# Swapping residues in an antibody Fv against Pseudoalteromonas phosphohistidine phosphatase

The target was phosphohistidine phosphatase from Pseudoalteromonas: MALPEKIVLFRHAEKMTGNNPHLTDKGVKRAKKLAVMLAPYKPTSLFSTRYYRTQQTITPLAEHTKLTVLPYNPRELPAFAETLRSLSGTIVVAGHSNTTPELIALLSGHVTHISETEFDKVFVLTPTKTPNTLHWQLDRLSSN

The starting Fv, numbered sequentially along each chain: VH: QVQLQESGAEVMKPGASVKISCKATGYTFTNLYIEWMKQRPGGGLEYIGEIYTPNGRAYYNEKFKGKATFTADTSSNTAYMQLSSLTSEDSAVYYCARYQNLQMYWGQGTTLTVSS VL: DIELTQSPATLSVTPGDSVSLSCRASQSVEDFLHWYQQKSHEPPRLLIKYTSDRVSGIPSRFSGSGSGTDFTLSINSVETEDFGMYFCGQDFSRPLTFGGGTKLEIK

Modelled complex:
Amino acid sequence: MALPEKIVLFRHAEKMTGNNPHLTDKGVKRAKKLAVMLAPYKPTSLFSTRYYRTQQTITPLAEHTKLTVLPYNPRELPAFAETLRSLSGTIVVAGHSNTTPELIALLSGHVTHISETEFDKVFVLTPTKTPNTLHWQLDRLSSN
Amino acid sequence: QVQLQESGAEVMKPGASVKISCKATGYTFTNLYIEWMKQRPGGGLEYIGEIYTPNGRAYYNEKFKGKATFTADTSSNTAYMQLSSLTSEDSAVYYCARYQNLQMYWGQGTTLTVSS
Amino acid sequence: DIELTQSPATLSVTPGDSVSLSCRASQSVEDFLHWYQQKSHEPPRLLIKYTSDRVSGIPSRFSGSGSGTDFTLSINSVETEDFGMYFCGQDFSRPLTFGGGTKLEIK
């Protein structure tokens, strides 16, 4: 039965104002730091919502790993969690201050929070499966 | 850049089934959603659904549940759509498509004609 | 399902005219509204993504505007190659939906 080795989740980096904004210069620098930080995890799947800010946050990692960024619908997170649980390897997911904590809870039961002014939090879920249980370890990193 | 190549035109009788293929070619090809659309002559586009090719998970528009079935063969980078119990209402051009770089890229279309 | 309603169904114009095509959504799609051109026997061609972002290689006479539920595609000084069908489409929520189209034809 397939199960991810790790799931790495983070909110988009610093963004401009407006509707569907692009990243700021600071946000672009953070996206590049994420690529350096996460390349050693040897990701096998990359996911992002269809917003410019989330796509741009994961793009440097996509270029480094030569993986396609696949979209997910932030309004259909239970179905997406089922998809993630069916994959193998290391999965990286770019999201938003509200969808990233919700997805973590759907996958693992852990309660987390990201404020609107925080852009550096990186969450790593690692499964441990025993004959009777599936448990998810949550580790917290920072892209600062 | 990924390109999508669909199978050729089909002429089918009512009640038959048909399987349309959509082959993805390009740089690196392991993780794809393939979208499927229908366009009747002179009509608009209808979304049939999508398949995540690595694991075969599919979403079907309620209108097409029972009509369309998606499969994928990751070894050949090919997605398939089977249409069952064909009627004249199934006569249309069928497109496969995928997202890349915040854009949807379309195959060339497969024309299906269902006639007695 | 989010319904997209395009108007008018047909625009008959002379080259050089400027036109606006309307697309209305039954509920908000934010800016996840995209415009396509389709010529006979061809797949749709993306012109404008995310309401107003012109795709590389699309002439500057094409522009898009709007938000939420009301969207407009504008063509400033129509050229002969612009005649054909124009569709709006949304990918804000599944199922993806498309407008019925506006046919731009020569007067």

All structures and binding outcomes here were computed, and none was measured.

## Light CDR1 and the nearby framework

The first mutant was light p.Phe32Arg, replacing a ring that lay against target Arg50 and Tyr51. Introducing it sharply decreased the predicted affinity for the target. No reliable bound arrangement emerged. The swap probably both removed an aromatic packing surface and put a positive charge beside a target arginine.

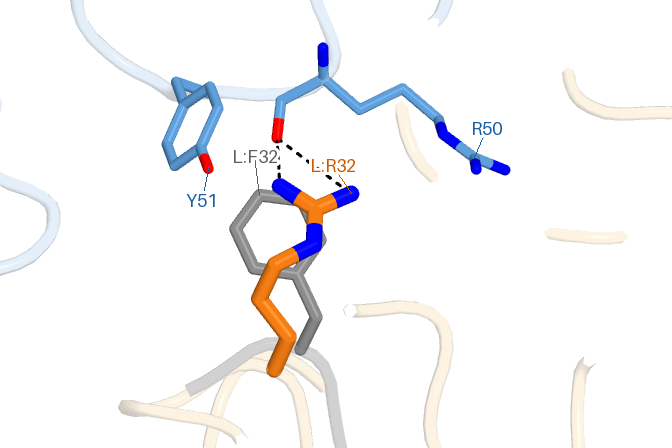
Light p.Phe32Arg with target Arg50 and Tyr51, showing the old side chain in gray, the new one in orange and target residues in blue. In every panel, a dashed line is a polar contact in that particular model; the description keeps to bonds found in a majority of the models.

Next came light p.Asp31Gly/p.Lys49Arg. Asp31 had packed against target Asn20 and hydrogen-bonded to it, while framework Lys49 only grazed target Tyr52. Modelled with the target, this mutant was seemingly a far weaker binder. Its placement was uncertain. Glycine may have cost the Asn20 contact and loosened the loop, but the effects of the two swaps could not be separated.

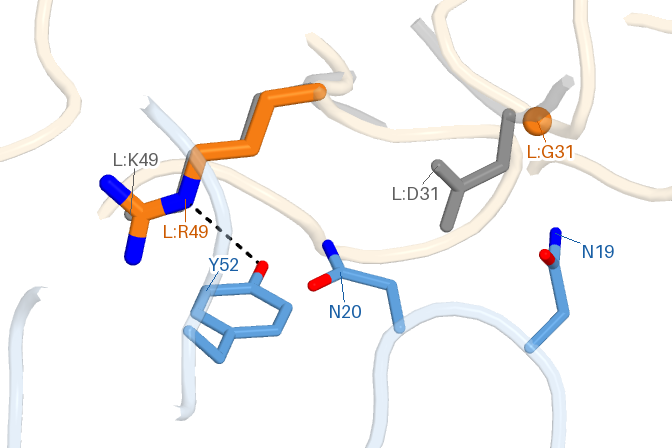
Light p.Asp31Gly/p.Lys49Arg with target Asn19, Asn20 and Tyr52.

Light p.Lys49Met changed only that lysine at the edge of target Tyr52. In this mutant, predicted recognition of the target was much poorer, and the complex could not be modelled with confidence. So faint a contact did not explain the drop, although the lysine may have helped organize neighbouring binder side chains.

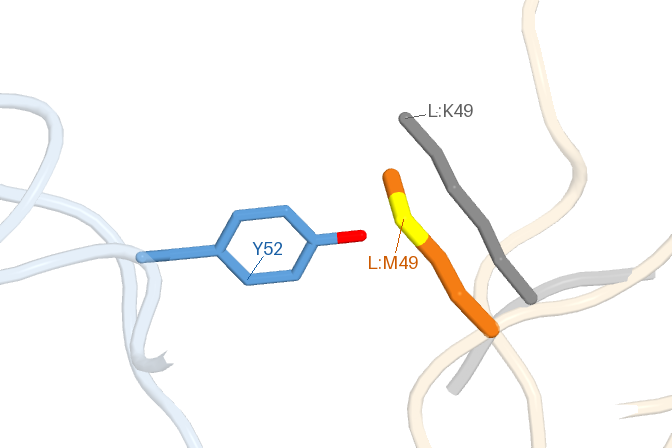
Light p.Lys49Met beside target Tyr52.

## The edge of heavy CDR1

Heavy p.Thr30Val exchanged a hydroxyl for a methyl group at a position with no lasting target contact. Benchmarked against the running best, still the starting design, it ranked far lower for predicted binding. There was no dependable pose to inspect. A polar role within the loop was possible, but the contacts offered no explanation.

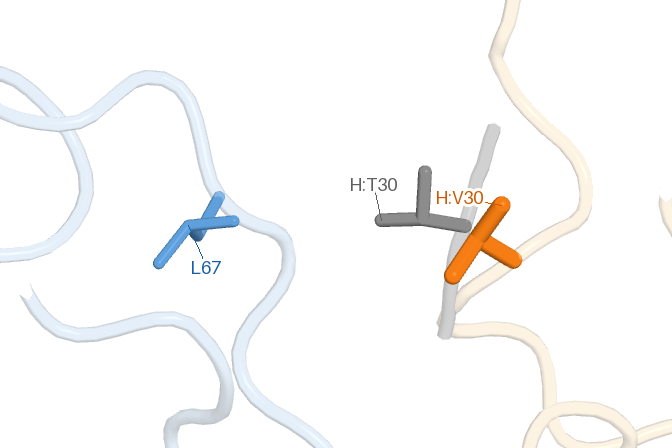
Heavy p.Thr30Val, laid onto the earlier design's pose, near target Leu67.

Heavy p.Tyr27Glu replaced another residue that made no consistent contact with the target. Introducing it increased the predicted affinity, and this mutant became the running best. The glutamate made no consistent contact either, so the cause was unclear. A shift in loop shape or a longer-range attraction to target Lys66 might have contributed.

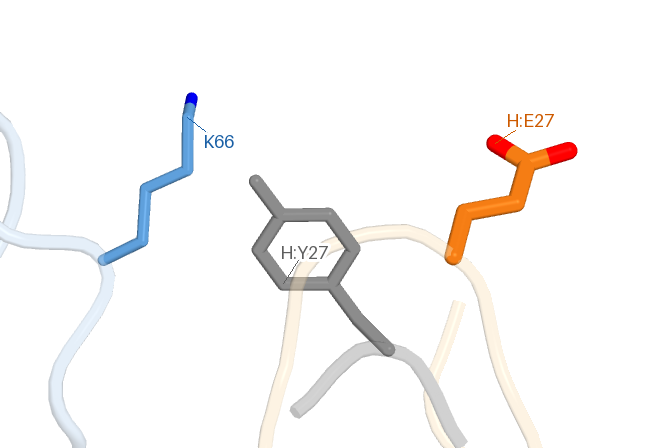
Heavy p.Tyr27Glu with target Lys66.

## Around target Arg50 and Pro71

With heavy Glu27 carried forward, heavy p.Tyr99His altered a CDR3 ring that had rested on target Arg50. In the modelled complex, the mutant appeared to be a much weaker binder and had no well-defined position. The smaller, more polar histidine may have been a poor substitute for tyrosine's broad face beside the arginine.

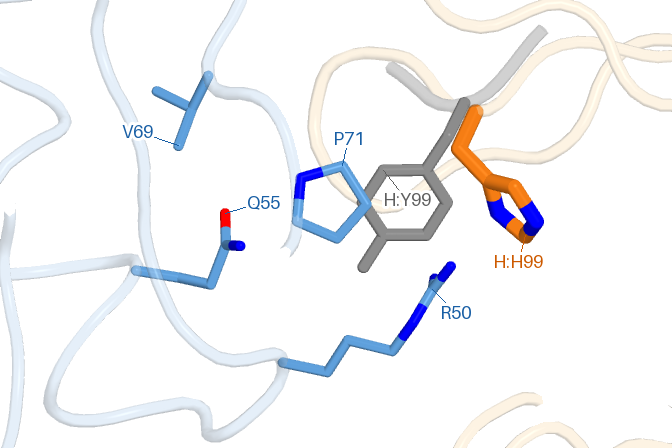
Heavy p.Tyr99His, laid onto the earlier design's pose, with target Arg50, Gln55, Val69 and Pro71.

Light p.Tyr50Phe removed the hydroxyl from a residue that hydrogen-bonded to the backbone of target Arg50 and packed against target Tyr52. Predicted recognition was far poorer in this mutant. Phenylalanine only brushed target Asn20, Arg50 and Tyr52, and light Asp31 lost both its bond and its packing with Asn20. The hydroxyl probably held the ring in a position that also supported neighbouring contacts.

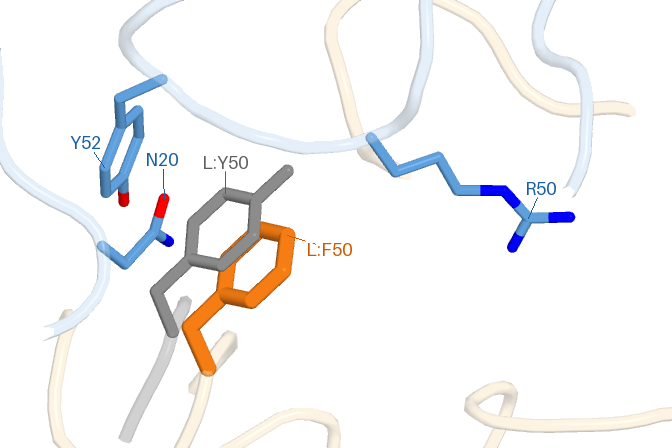
Light p.Tyr50Phe with target Asn20, Arg50 and Tyr52.

Heavy p.Phe29Tyr/p.Tyr33Phe added one hydroxyl to CDR1 and removed another. Phe29 had no regular target contact, whereas Tyr33 lay on target Leu70 and Pro71. Against the running best, the pair ranked higher for predicted binding, and both swaps were kept.

Tyr29 now packed against target Lys66, and Phe33 retained the old ring's contacts. Heavy Asn31 gained hydrogen bonds with target Thr68, and heavy Glu35 formed a salt bridge with target Arg50. Phenylalanine plausibly suited the nonpolar patch while tyrosine extended the loop's reach, but neither swap was tested alone.

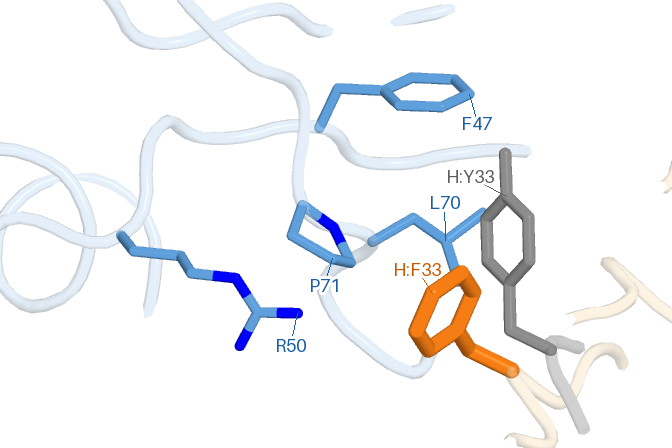
Heavy p.Tyr33Phe with target Phe47, Arg50, Leu70 and Pro71.

Heavy p.Tyr99Leu changed the CDR3 tyrosine, which by now only skimmed target Arg50, Gln55 and Thr68. Introducing leucine decreased the predicted affinity. It stayed in light contact with Arg50 and Thr68 but no longer reached Gln55. Together with the histidine result, this suggested that tyrosine's size and shape mattered even when its direct contacts were faint.

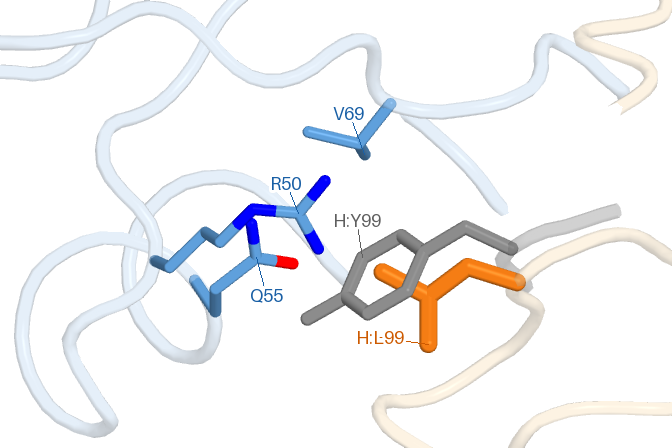
Heavy p.Tyr99Leu with target Arg50, Gln55 and Val69.

Light p.Tyr50Gly removed the entire side chain that bonded to the target's Arg50 backbone and leaned on its Tyr52. Modelled in complex, this was seemingly a far weaker binder. Glycine had no lasting contact with the target. The salt bridge from heavy Glu35 disappeared, as did hydrogen bonds from light Asp31 to target Asn20 and from the heavy Asn31 backbone to target Thr68. New contacts with target Asn19, Arg50 and Ser86 arose elsewhere, but apparently could not make up for the gap.

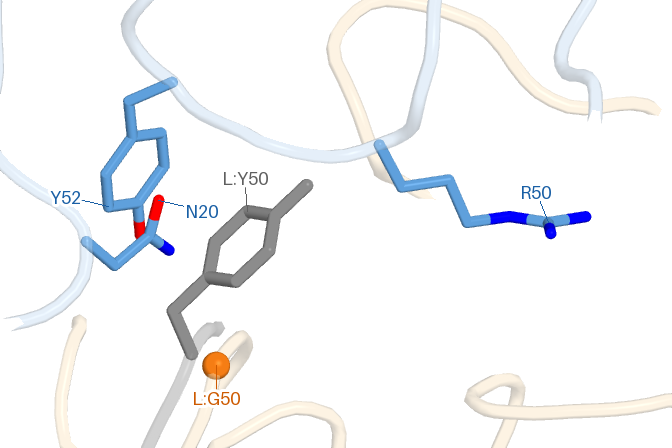
Light p.Tyr50Gly with target Asn20, Arg50 and Tyr52.

## The CDR2 loops and heavy Asn31

Heavy p.Tyr52Trp enlarged a CDR2 residue that hydrogen-bonded to target Ser45 and sat against target Leu70. In this mutant, computed recognition was much poorer. Tryptophan packed against target Leu70 and Leu87 but lacked the Ser45 bond. Although other contacts with target Arg50 appeared, heavy Glu35 lost its salt bridge and heavy Asn31 its bonds to target Thr68. The bulkier ring may have displaced the heavy chain from its polar partners.

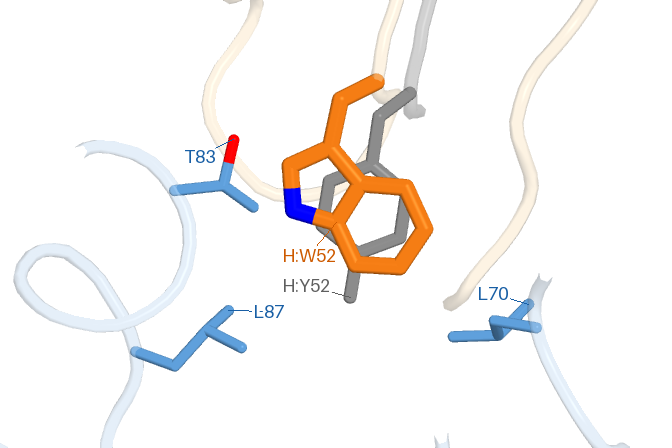
Heavy p.Tyr52Trp, with the old binder laid onto the new pose, near target Leu70, Thr83 and Leu87.

Heavy p.Asn31His replaced the asparagine that hydrogen-bonded with target Thr68. Benchmarked against the running best, it ranked far lower for predicted binding. Histidine made only glancing contact with target Thr44, Thr68 and Leu70. Heavy Asn55 gained a bond to target Ser86, but the heavy Glu35 salt bridge and a bond from heavy Arg57 to target Thr83 were lost. A compact amide probably fitted against the target backbone where a ring could not.

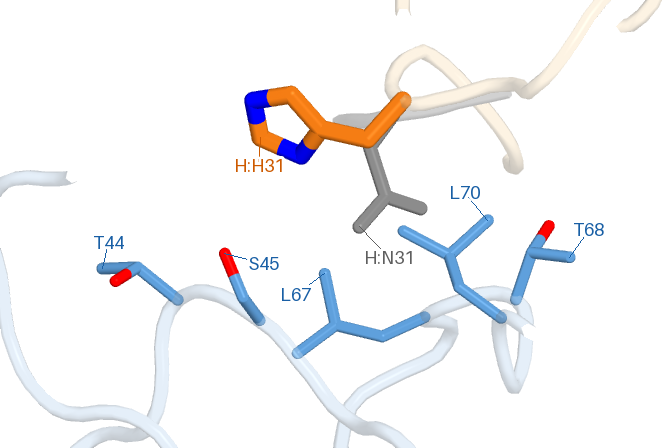
Heavy p.Asn31His with target Thr44, Ser45, Leu67, Thr68 and Leu70.

Light p.Tyr50Val put a short, branched side chain in place of the tyrosine linking the target's Arg50 backbone and Tyr52. Introducing it decreased the predicted affinity, though less severely than glycine had. Valine still packed against target Tyr52, but the backbone bond and the heavy Glu35 salt bridge were gone, while heavy Leu102 gained contact with target Arg50. Keeping the Tyr52 packing, which phenylalanine and glycine had not, may have softened the loss.

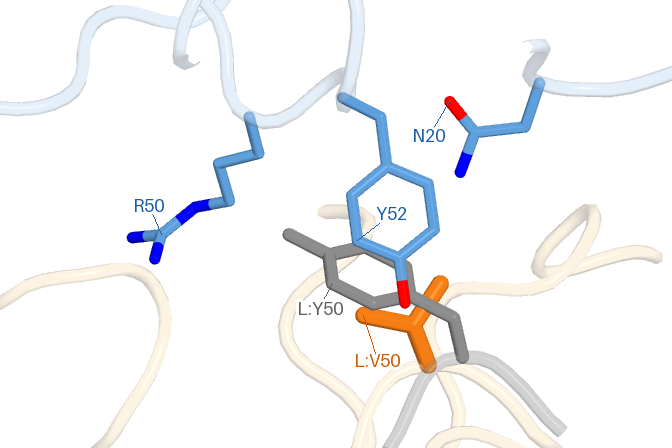
Light p.Tyr50Val with target Asn20, Arg50 and Tyr52.

Heavy p.Pro54Val changed a CDR2 proline that had no persistent target contact. Modelled with the target, the mutant was seemingly a stronger binder, and it became the running best. Valine settled against target Leu87, and heavy Tyr52 gained packing with target Phe47 and Thr83. Heavy Asn31 traded a bond to the target backbone at Thr68 for one at Thr44, and heavy Arg57 lost its bond to Thr83. Better coverage of the hydrophobic patch was the likely benefit, perhaps helped by releasing proline's backbone constraint.

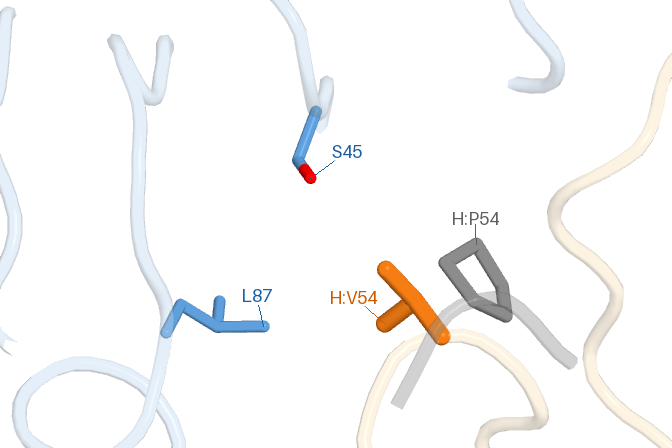
Heavy p.Pro54Val with target Ser45 and Leu87.

## Heavy CDR3 and the surrounding loops

The next mutant was heavy p.Leu102Asn/light p.Asp31Thr. The leucine had rested on target Tyr52 and Gln55, and the aspartate had bonded and packed with target Asn20. Predicted recognition was intact, at about the same level, and the running best stayed as it was. Asparagine kept the leucine's contacts and added a hydrogen bond to the target's Arg50 backbone, while threonine packed against target Asn19 instead of Asn20. A gain may have offset a loss, or both swaps may have been neutral.

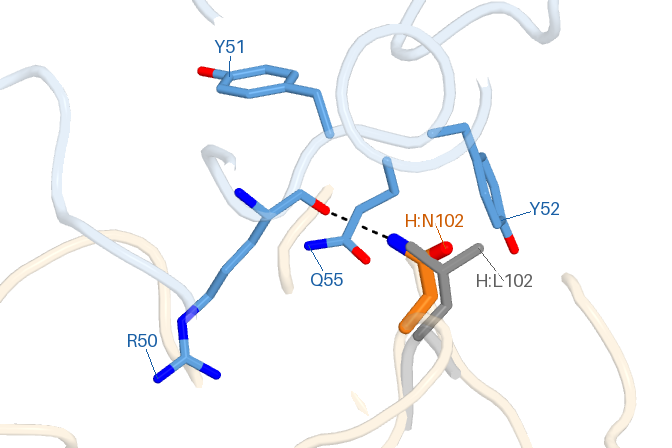
Heavy p.Leu102Asn with target Arg50, Tyr51, Tyr52 and Gln55.

Heavy p.Phe33Trp enlarged the ring lying on target Pro71. Compared with the running best, it ranked lower for predicted binding. Tryptophan reached both target Leu70 and Pro71, but heavy Tyr52 lost its packing with target Phe47 and its bond to the Pro71 backbone. Heavy Asn31 also switched from target Thr44 back to Thr68. The extra bulk probably disturbed the neighbouring tyrosine.

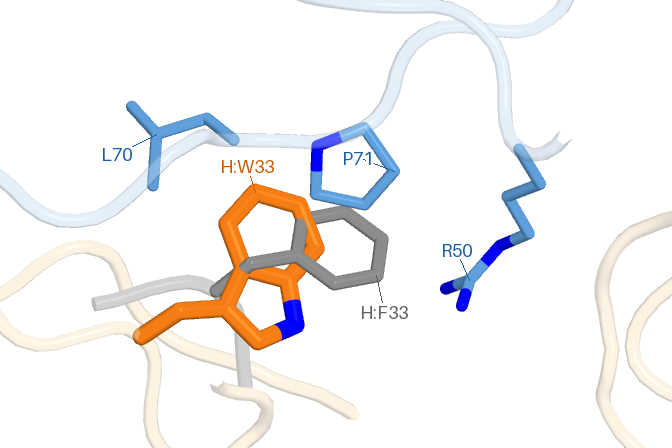
Heavy p.Phe33Trp with target Arg50, Leu70 and Pro71.

Heavy p.Arg57Ser/p.Leu102Arg changed an arginine lying along target Glu82 and Thr83, and the leucine against target Tyr52 and Gln55. Introducing the pair greatly decreased the predicted affinity, leaving no trustworthy pose. Serine may have given up useful contact near the acidic Glu82, or the new arginine may have been crowded and repelled near target Arg50. Neither could be singled out.

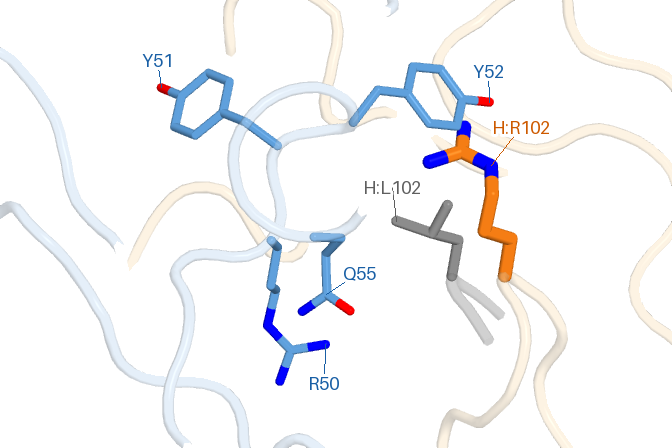
Heavy p.Leu102Arg, laid onto the earlier design's pose, with target Arg50, Tyr51, Tyr52 and Gln55.

## The interface as a whole

The best design carried heavy p.Tyr27Glu/p.Phe29Tyr/p.Tyr33Phe/p.Pro54Val and an unchanged light chain. It ranked far above the start for predicted binding, and its interface was modelled with confidence.

Its sequence was: VH: QVQLQESGAEVMKPGASVKISCKATGETYTNLFIEWMKQRPGGGLEYIGEIYTVNGRAYYNEKFKGKATFTADTSSNTAYMQLSSLTSEDSAVYYCARYQNLQMYWGQGTTLTVSS VL: DIELTQSPATLSVTPGDSVSLSCRASQSVEDFLHWYQQKSHEPPRLLIKYTSDRVSGIPSRFSGSGSGTDFTLSINSVETEDFGMYFCGQDFSRPLTFGGGTKLEIK

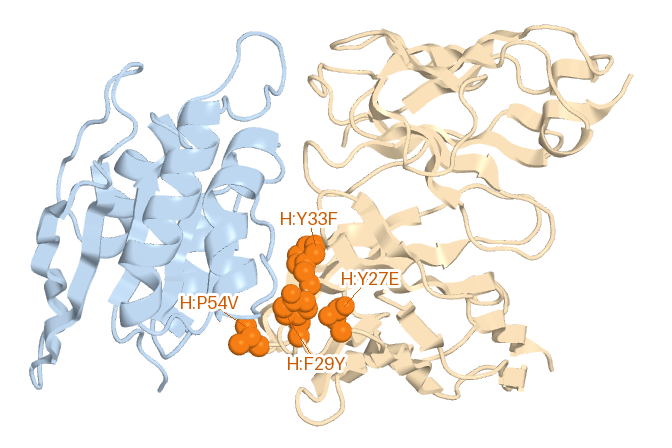
The whole final complex, with the target pale blue, the binder pale orange and side chains that differ from the start as orange spheres.

The predictions favored surrounding target Arg50 with acids and aromatic rings. Heavy Glu35 and light Asp91 supplied salt bridges, heavy Tyr99 and light Phe32 supplied packing, and light Tyr50 bonded to its backbone. Further polar contacts joined light Glu30, Asp31, Asp53 and Arg94 to target Tyr51, Asn20, Tyr52 and Glu76 respectively, and light Phe92 met target Arg75. Of these further positions, only Asp31 was varied.

On the target's nonpolar patch of Phe47, Leu70, Pro71 and Leu87, the models favored heavy Phe33, Tyr52 and Val54. In heavy CDR1 they preferred a small amide at 31 against the target backbone, along with Glu27, whose benefit remained unexplained, and Tyr29, which was tested only with Phe33. Heavy 102 and light 31 tolerated asparagine and threonine as a pair.

The predictions argued against tryptophan at heavy 33 or 52, histidine at heavy 31, new positive charge near target Arg50, and every tested replacement of light Tyr50 or heavy Tyr99. They also favored keeping light Lys49 and heavy Thr30, where having little or no target contact did not make a swap harmless.